The target was a carrier domain-containing protein from Planosporangium, with the sequence: MPEQTIADRVRRLVVEAAPIAVGRVHAGMVLTDDLGYDSLSLLELMGLLEAEFDLPPVDGDFRSVRTLQDAEDMVRRVLDARRSRPRTPA

The starting design was a minibinder of 70 residues: SDPELRRIAEVLPKVPGRLKRMRRKEIEEEYGEGVFSDEALSAYIDEELKPIMEELADRMLKKYRERLAQ

Structure prediction before any mutation:
């Protein structure tokens, strides 16, 4: 399977931002408890995701991100919102 | 390799602005809005951020070098 999904790209960046060498990752892993993330790791991850996917600033969206799955879901949601048709203002 | 190094160079300059906004919000939540002047708060946060940014840059570059060695 040579094709890289959003999930594959997010997981690679999560591993890249981890402060320790991390082997295999699973969607349910908690970034802090299971992957050793601290505040600097989260800052790095936010920046990496923004650069990789050309996202707007995600610091507000990141407050609810605790697991790898949460990070994947956040990226999909932000990308979907940017590709959705704009709603007409009232 | 080169794309990763360029990504690091893009990420690091954006982090101080993010940290300043987040830290300012924390201070204002703890002490109240308007207690400190904008200039004093910004200067304090900038000094607080310098060692944090140095540590982050060191971590990102160290991980990059380690991957190249593999």
């Amino acid at each position: 399977m040579p094709e890289q999904t959003i999930a594959d790209r997010v997981r690679r960046l999560v591993v890249e931002a981890a402060p320790i060498a991390v082997g295999r990752v699973h969607a349910g892993m908690v970034l802090t408890d299971d992957l050793g993330y601290d505040s600097l790791s989260l800052l790095e991850l936010m920046g990496l995701l923004e650069a990789e996917f050309d996202l707007p600033p995600v610091d507000g969206d990141f407050r609810s991100v605790r697991t790898l799955q949460d990070a994947e879901d956040m990226v999909r949601r932000v990308l979907d919102a940017r590709r959705s048709r704009p709603r007409t203002p009232a | 390799s080169d794309p990763e190094l360029r990504r690091i160079a893009e990420v690091l300059p954006k982090v101080p602005g993010r940290l300043k906004r987040m830290r300012r919000k924390e201070i204002e939540e703890e002490y109240g809005e308007g207690v400190f002047s904008d200039e004093a708060l910004s200067a304090y946060i900038d000094e607080e951020l310098k060692p944090i940014m140095e540590e982050l840059a060191d971590r990102m570059l160290k991980k990059y070098r380690e991957r190249l060695a593999q």

The site was a largely helical surface on which the target's Leu40, Leu43, Met46, Gly47 and Leu48 formed a nonpolar patch among acidic side chains. The binder's first helix laid Val11, Val15 and Leu19 on this patch, while its Arg18 and Arg21 paired with nearby carboxylates. On the second helix, Arg59, Lys63 and Arg67 formed salt bridges with the target's Asp38, Glu44 and Glu16, respectively.

All structures and binding changes described here were computed, not measured. Each step introduced mutations into the best design so far, called the baseline, and was judged against it.

In the first step, the E4M+K63H change seemed to hurt predicted binding. The binder's Lys63 had paired with target Glu44 and hydrogen-bonded to the backbone of target Glu16 and Ala17, while its Glu4 lay near the like charge of Glu16. The variant could not be placed reliably. A shorter, mostly neutral histidine may have failed to replace lysine, although the two mutations were not separated. Neither was kept.

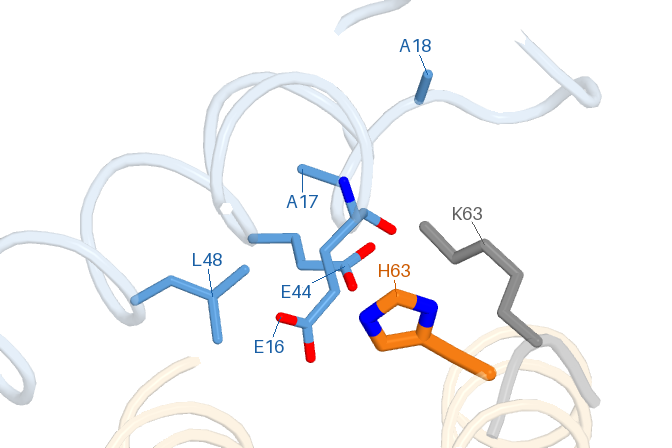
K63H overlaid on the earlier pose, with the old side chain gray, the new one orange, and target residues including Glu16, Ala17 and Glu44 blue. Only one of the repeated predictions is pictured each time, with dashes for its possible hydrogen bonds; the text goes by what most predictions agree on, which may be fewer bonds.

Within the binder, P13A increased the predicted affinity for the target. Neither residue made a steady target contact, but elsewhere the binder's Leu56 gained packing against target Glu44, and its Lys25 no longer lay near the like charge of target Arg63. Proline lacks the amide hydrogen needed for helical hydrogen bonding, so alanine probably made the first helix more regular. This variant became the baseline.

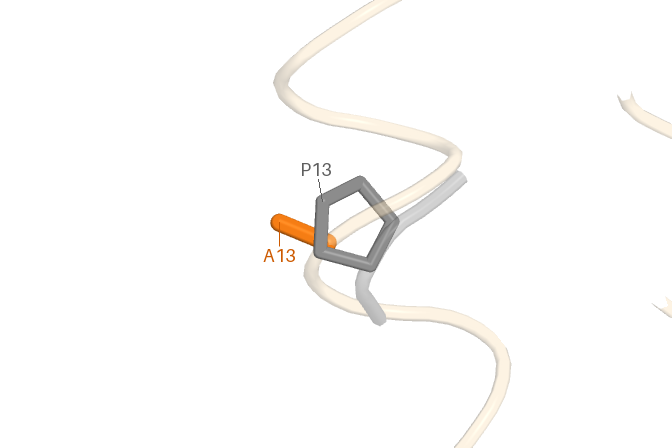
P13A, with no target residue near enough to be drawn.

Under R59L, the modelled interface became much weaker. In the baseline, the binder's Arg59 paired with target Asp38, lay against Leu40 and hydrogen-bonded to Ser41. Leucine could offer nonpolar packing but neither polar interaction, which may explain why no dependable binding mode emerged. Arginine stayed.

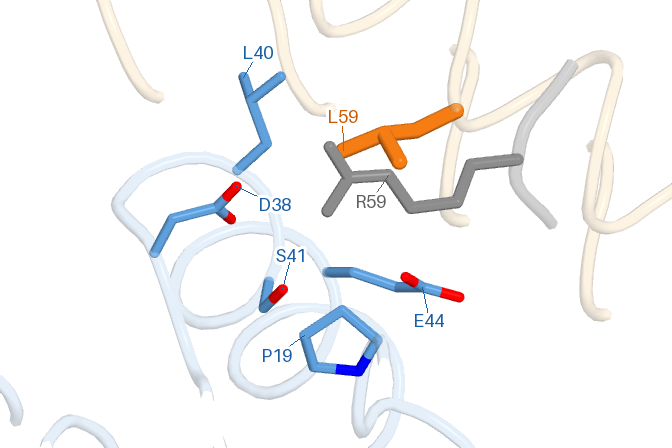
R59L beside target Asp38, Leu40, Ser41 and Glu44.

The binder was next altered by K14R+R18G, and its predicted grip was greatly tightened. Lys14 had made no steady contact, whereas Arg14 lay against target Glu50 and Ala51, formed a salt bridge with Asp54 and hydrogen-bonded to the backbone of Leu55. The binder's Arg18 had packed against target Met46 and Asp59 and paired with Glu50 and Asp59; glycine merely grazed Asp59. The binder's Arg21 also gained contact with target Pro57.

The broad guanidinium group of arginine can engage several acceptors at once, which plausibly suited position 14, but this step could not divide the credit. Both mutations were carried forward.

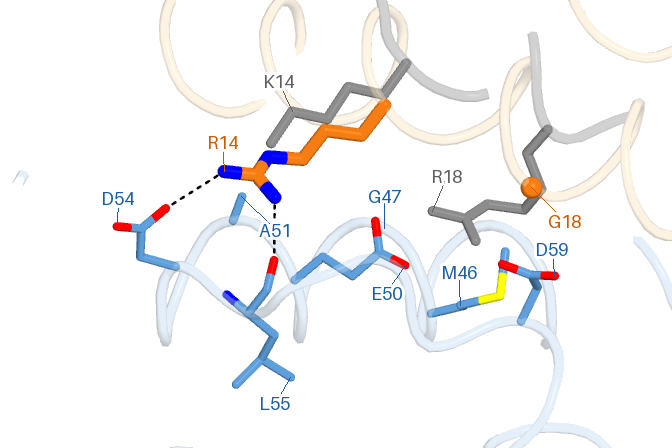
K14R+R18G with target Met46, Glu50, Ala51, Asp54, Leu55 and Asp59.

When R59W+M60I was engineered into the binder, the target was predicted to find it a far looser partner. The binder's Arg59 had engaged target Asp38, Leu40 and Ser41, and its Met60 had rested on Glu44. No trustworthy complex was obtained. A bulky ring in place of arginine, a branched residue in place of flexible methionine, or both could have been responsible. The pair was discarded.

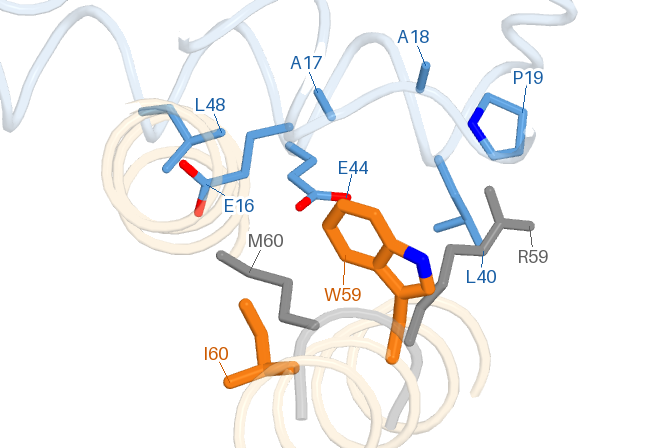
R59W+M60I overlaid on the earlier pose, near target Glu16, Leu40, Glu44 and Leu48.

The E4D change seemed to do little to computed binding. Shortening the binder's side chain ended its close approach to the like charge of target Glu16. Elsewhere, binder Arg14 gained a hydrogen bond to the backbone of target Glu50, while binder Arg67 lost its salt bridge with Glu16. These effects may have cancelled, and the baseline stood.

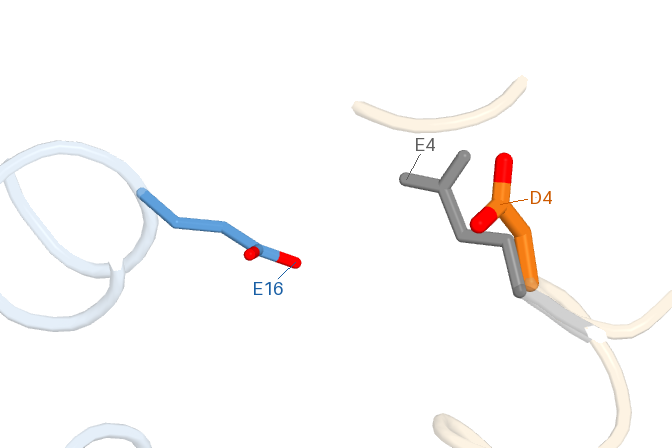
E4D beside target Glu16.

Tried again in the current baseline, R59L sharply decreased the predicted affinity. Arginine's contacts with target Asp38, Leu40 and Ser41 once more gave way to an uncertain placement. The mutations at binder positions 14 and 18 apparently could not compensate, and leucine was rejected.

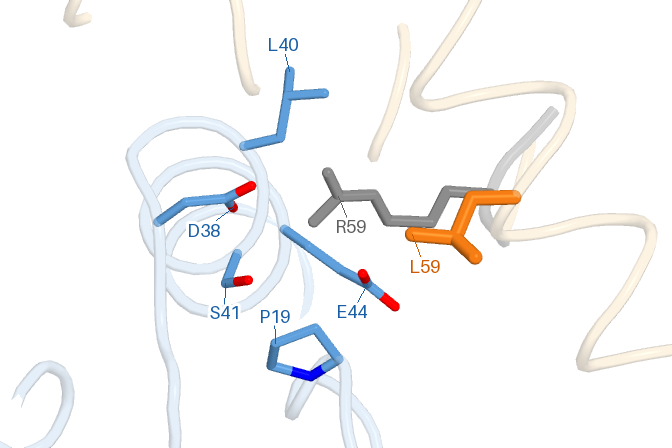
R59L overlaid on the earlier pose, near target Asp38, Leu40 and Ser41.

Under V11H, the interface was predicted to become far weaker. The binder's Val11 had fitted against target Gly47 and Leu48, where glycine's lack of a side chain allows a close approach. Histidine was probably too large and polar for that space, though the variant gave no reliable structure to confirm this. Valine was retained.

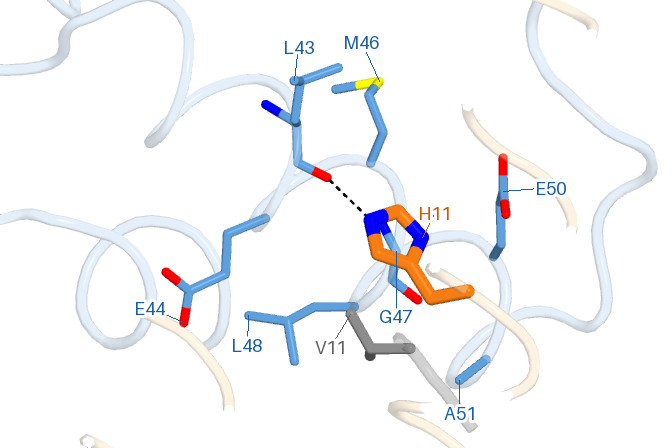
V11H among target Leu43, Gly47, Leu48 and Ala51.

Altering the binder by V15M loosened its modelled grip. Val15 had rested on target Leu43, whereas methionine met Met46 instead. Packing was also lost between binder Arg14 and target Ala51, and between binder Arg21 and target Pro57. The longer side chain may have disturbed the seating of the first helix despite remaining nonpolar, and it was not kept.

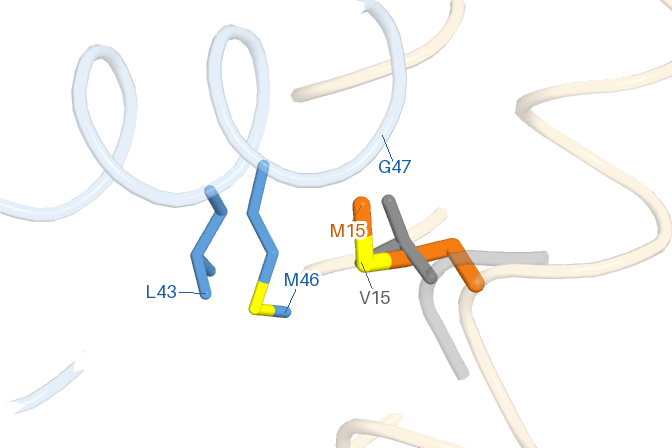
V15M with target Leu43, Met46 and Gly47.

With P16A engineered into it, the binder was expected to be a tighter partner. Its position 16 made no steady target contact before or after. Binder Arg14 gained a salt bridge with target Glu50, while Arg7 lost its packing against target Leu48 and Arg67 its bridge to target Glu16. This mixed exchange did not clearly explain the gain; as at position 13, removing a helical proline was a plausible cause. The mutation joined the baseline.

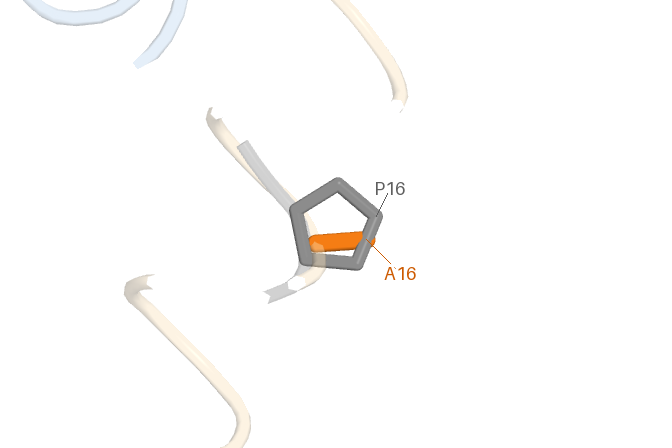
P16A, with no target residue close enough to show.

The V11Y+R14F change seemed to hurt predicted binding severely. The binder's Val11 had sat against target Gly47 and Leu48, and its Arg14 had paired with both Glu50 and Asp54. The variant found no convincing position on the target. Tyrosine may have crowded the first site, and phenylalanine offered no charge to the second, but their shares were unresolved. Both were dropped.

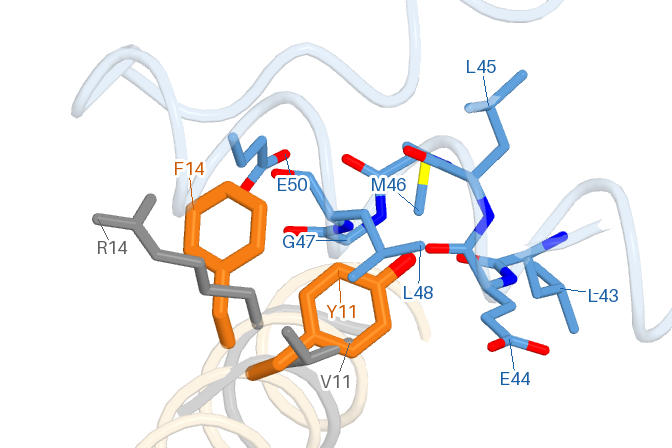
V11Y+R14F overlaid on the earlier pose, near target Leu43, Gly47, Leu48 and Glu50.

Within the binder, R14V decreased the computed affinity. Valine packed against target Gly47 and Glu50, but lacked arginine's salt bridges to Glu50 and Asp54, its contact with Ala51 and its hydrogen bond to the Leu55 backbone. This single mutation indicated that Arg14 contributed in its own right, probably through reach and charge. The baseline was unchanged.

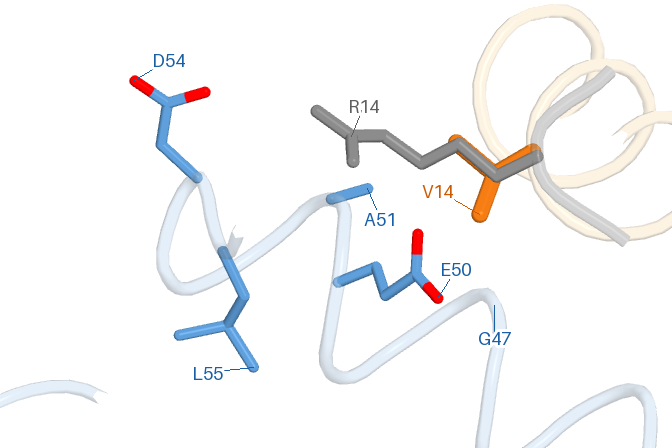
R14V with target Gly47, Glu50, Ala51, Asp54 and Leu55.

Under K63Y, the modelled interface weakened greatly. The binder's Lys63 had linked the carboxylate of target Glu44 and the backbone of Glu16, whereas tyrosine held no lasting contact. A rigid, neutral ring appeared to be a poor substitute for a flexible cation at this acidic spot, and lysine remained.

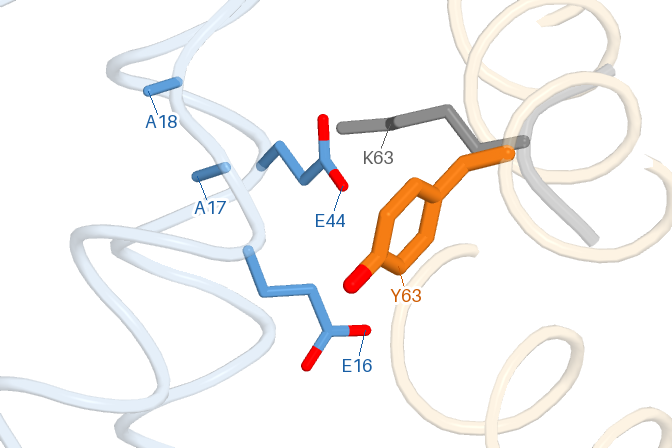
K63Y beside target Glu16, Ala17, Ala18 and Glu44.

The binder was then altered by E4S+L19Y, which left its predicted grip about as it was. Serine removed the like charge near target Glu16. Tyrosine only brushed target Leu43, against which leucine had packed, while binder Arg21 gained packing against target Asp59. Either both positions were tolerant or the effects offset each other. The pair was not adopted.

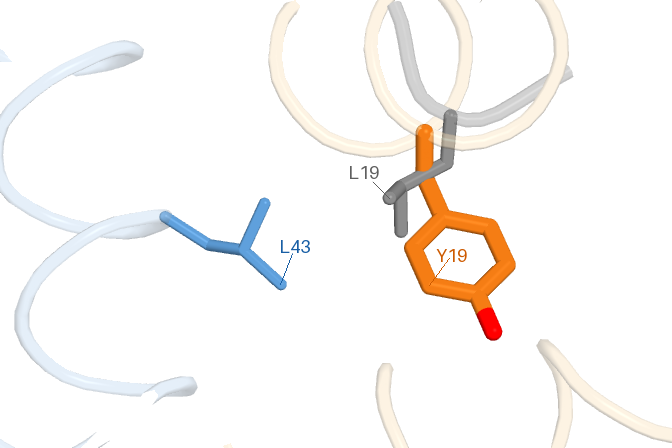
L19Y beside target Leu43.

When E10K was introduced, the target was predicted to find the binder an essentially unchanged partner. Glu10, on the first helix, had lain against target Ala51, and lysine made no persistent contact. Neither that packing nor the sign of the charge seemed decisive, and the baseline kept glutamate.

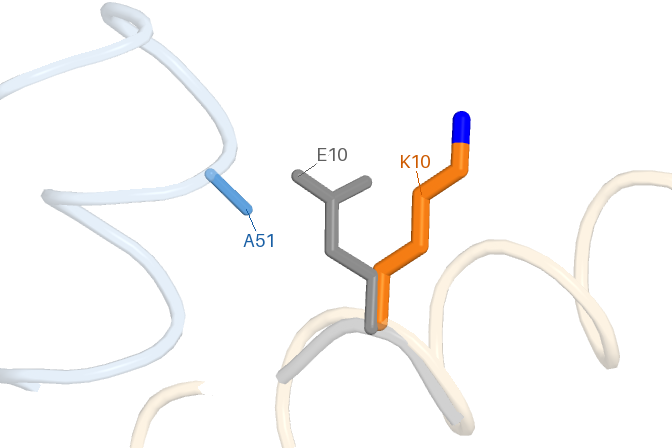
E10K beside target Ala51.

The K63R change seemed to do almost nothing to modelled binding. Arginine preserved the salt bridge with target Glu44 but not the hydrogen bond to the Glu16 backbone. Together with the histidine and tyrosine variants, this suggested that positive charge was the main requirement at binder position 63. Lysine was retained.

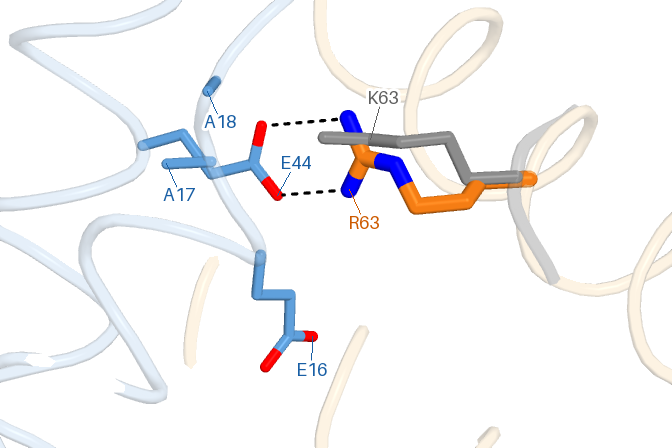
K63R with target Glu16, Ala17, Ala18 and Glu44.

Within the binder, M22Q+R59Q did not appreciably alter the predicted affinity. Position 22 exchanged packing against target Asp59 for a hydrogen bond to target Arg63. The binder's Gln59 lost the links to target Asp38 and Ser41, but stayed against Leu40 and hydrogen-bonded to Glu44; binder Leu56 also gained contact with Leu40. Unlike leucine, a neutral hydrogen-bonding residue thus appeared workable at position 59, although M22Q may have masked a cost. The baseline stood.

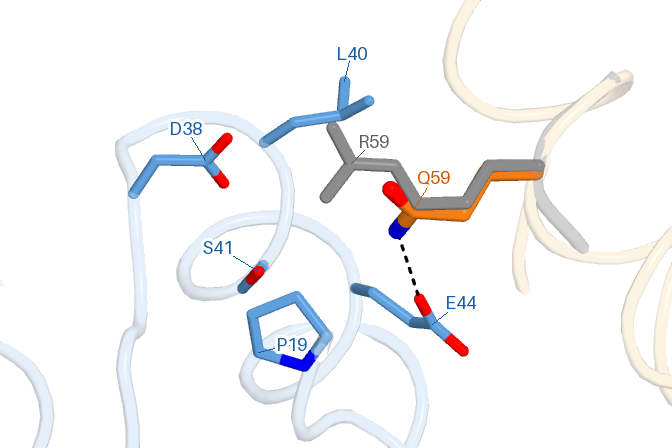
R59Q among target Asp38, Leu40, Ser41 and Glu44.

Under M60Y, the computed interface became much weaker. The binder's Met60 had packed against target Glu44, whereas tyrosine made only glancing contact with Glu16, Glu44 and Leu48. New packing between binder Leu56 and target Leu40 did not compensate. The ring presumably could not follow the surface as methionine had, and it was rejected.

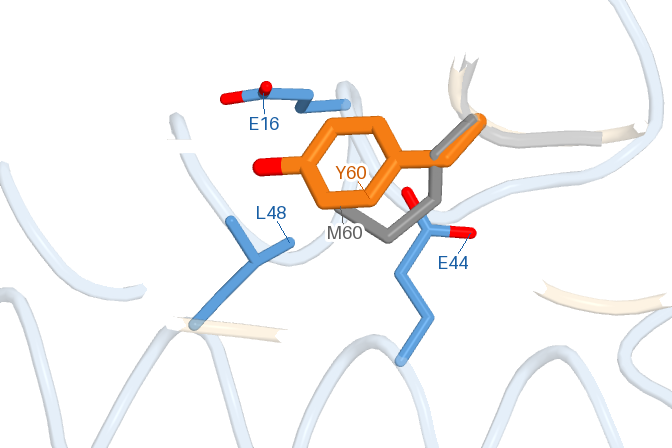
M60Y with target Glu16, Glu44 and Leu48.

The binder was altered by E10V, and its predicted grip was greatly loosened. Glu10 had touched target Ala51, and the variant could not be positioned with confidence. Contacts did not explain this, since lysine had given up the same packing without penalty. Valine, branched at its beta carbon, favors helices less than either residue and may have unsettled the first helix. It was not kept.

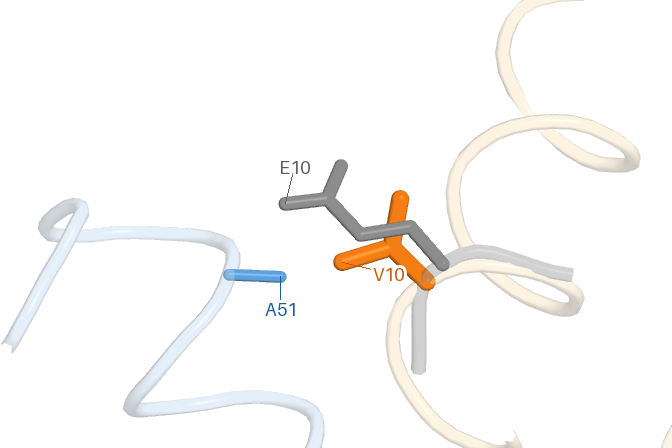
E10V overlaid on the earlier pose, beside target Ala51.

The best design therefore carried P13A+K14R+P16A+R18G. It had a confidently modelled interface and was predicted to bind far better than the start. Its sequence was: SDPELRRIAEVLARVAGGLKRMRRKEIEEEYGEGVFSDEALSAYIDEELKPIMEELADRMLKKYRERLAQ

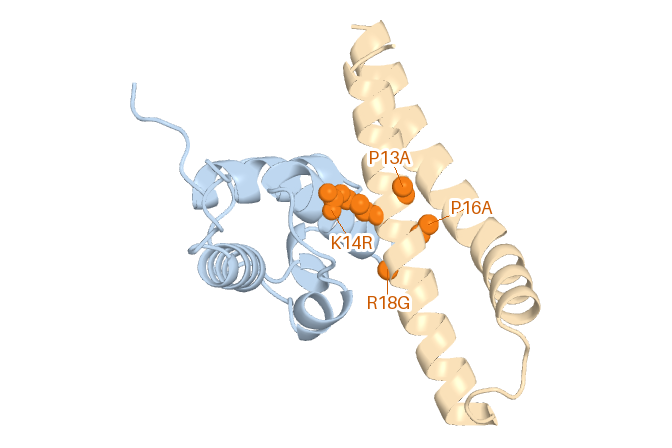
The final complex, with the target pale blue, the binder pale orange and the mutated side chains as orange spheres.

For this target, the predictions favored compact nonpolar residues surrounded by long, mostly basic ones. On the binder's first helix, that meant Val11 against target Gly47 and Leu48, Val15 against Leu43, and Arg14 reaching target Glu50, Asp54 and the Leu55 backbone. Alanine was preferred to proline at binder positions 13 and 16, while Gly18 was never tested alone.

On the second helix, the predictions favored a hydrogen-bonding side chain at position 59 that could also lie on target Leu40 (arginine, or perhaps glutamine), flexible methionine at 60, and lysine or arginine at 63 to pair with target Glu44. Binder positions 4, 19 and 22 appeared more forgiving, though the last two changed only in pairs. The predictions argued against larger residues at 11 and 15, valine at 10 or 14, leucine at 59, and tyrosine at 60 or 63.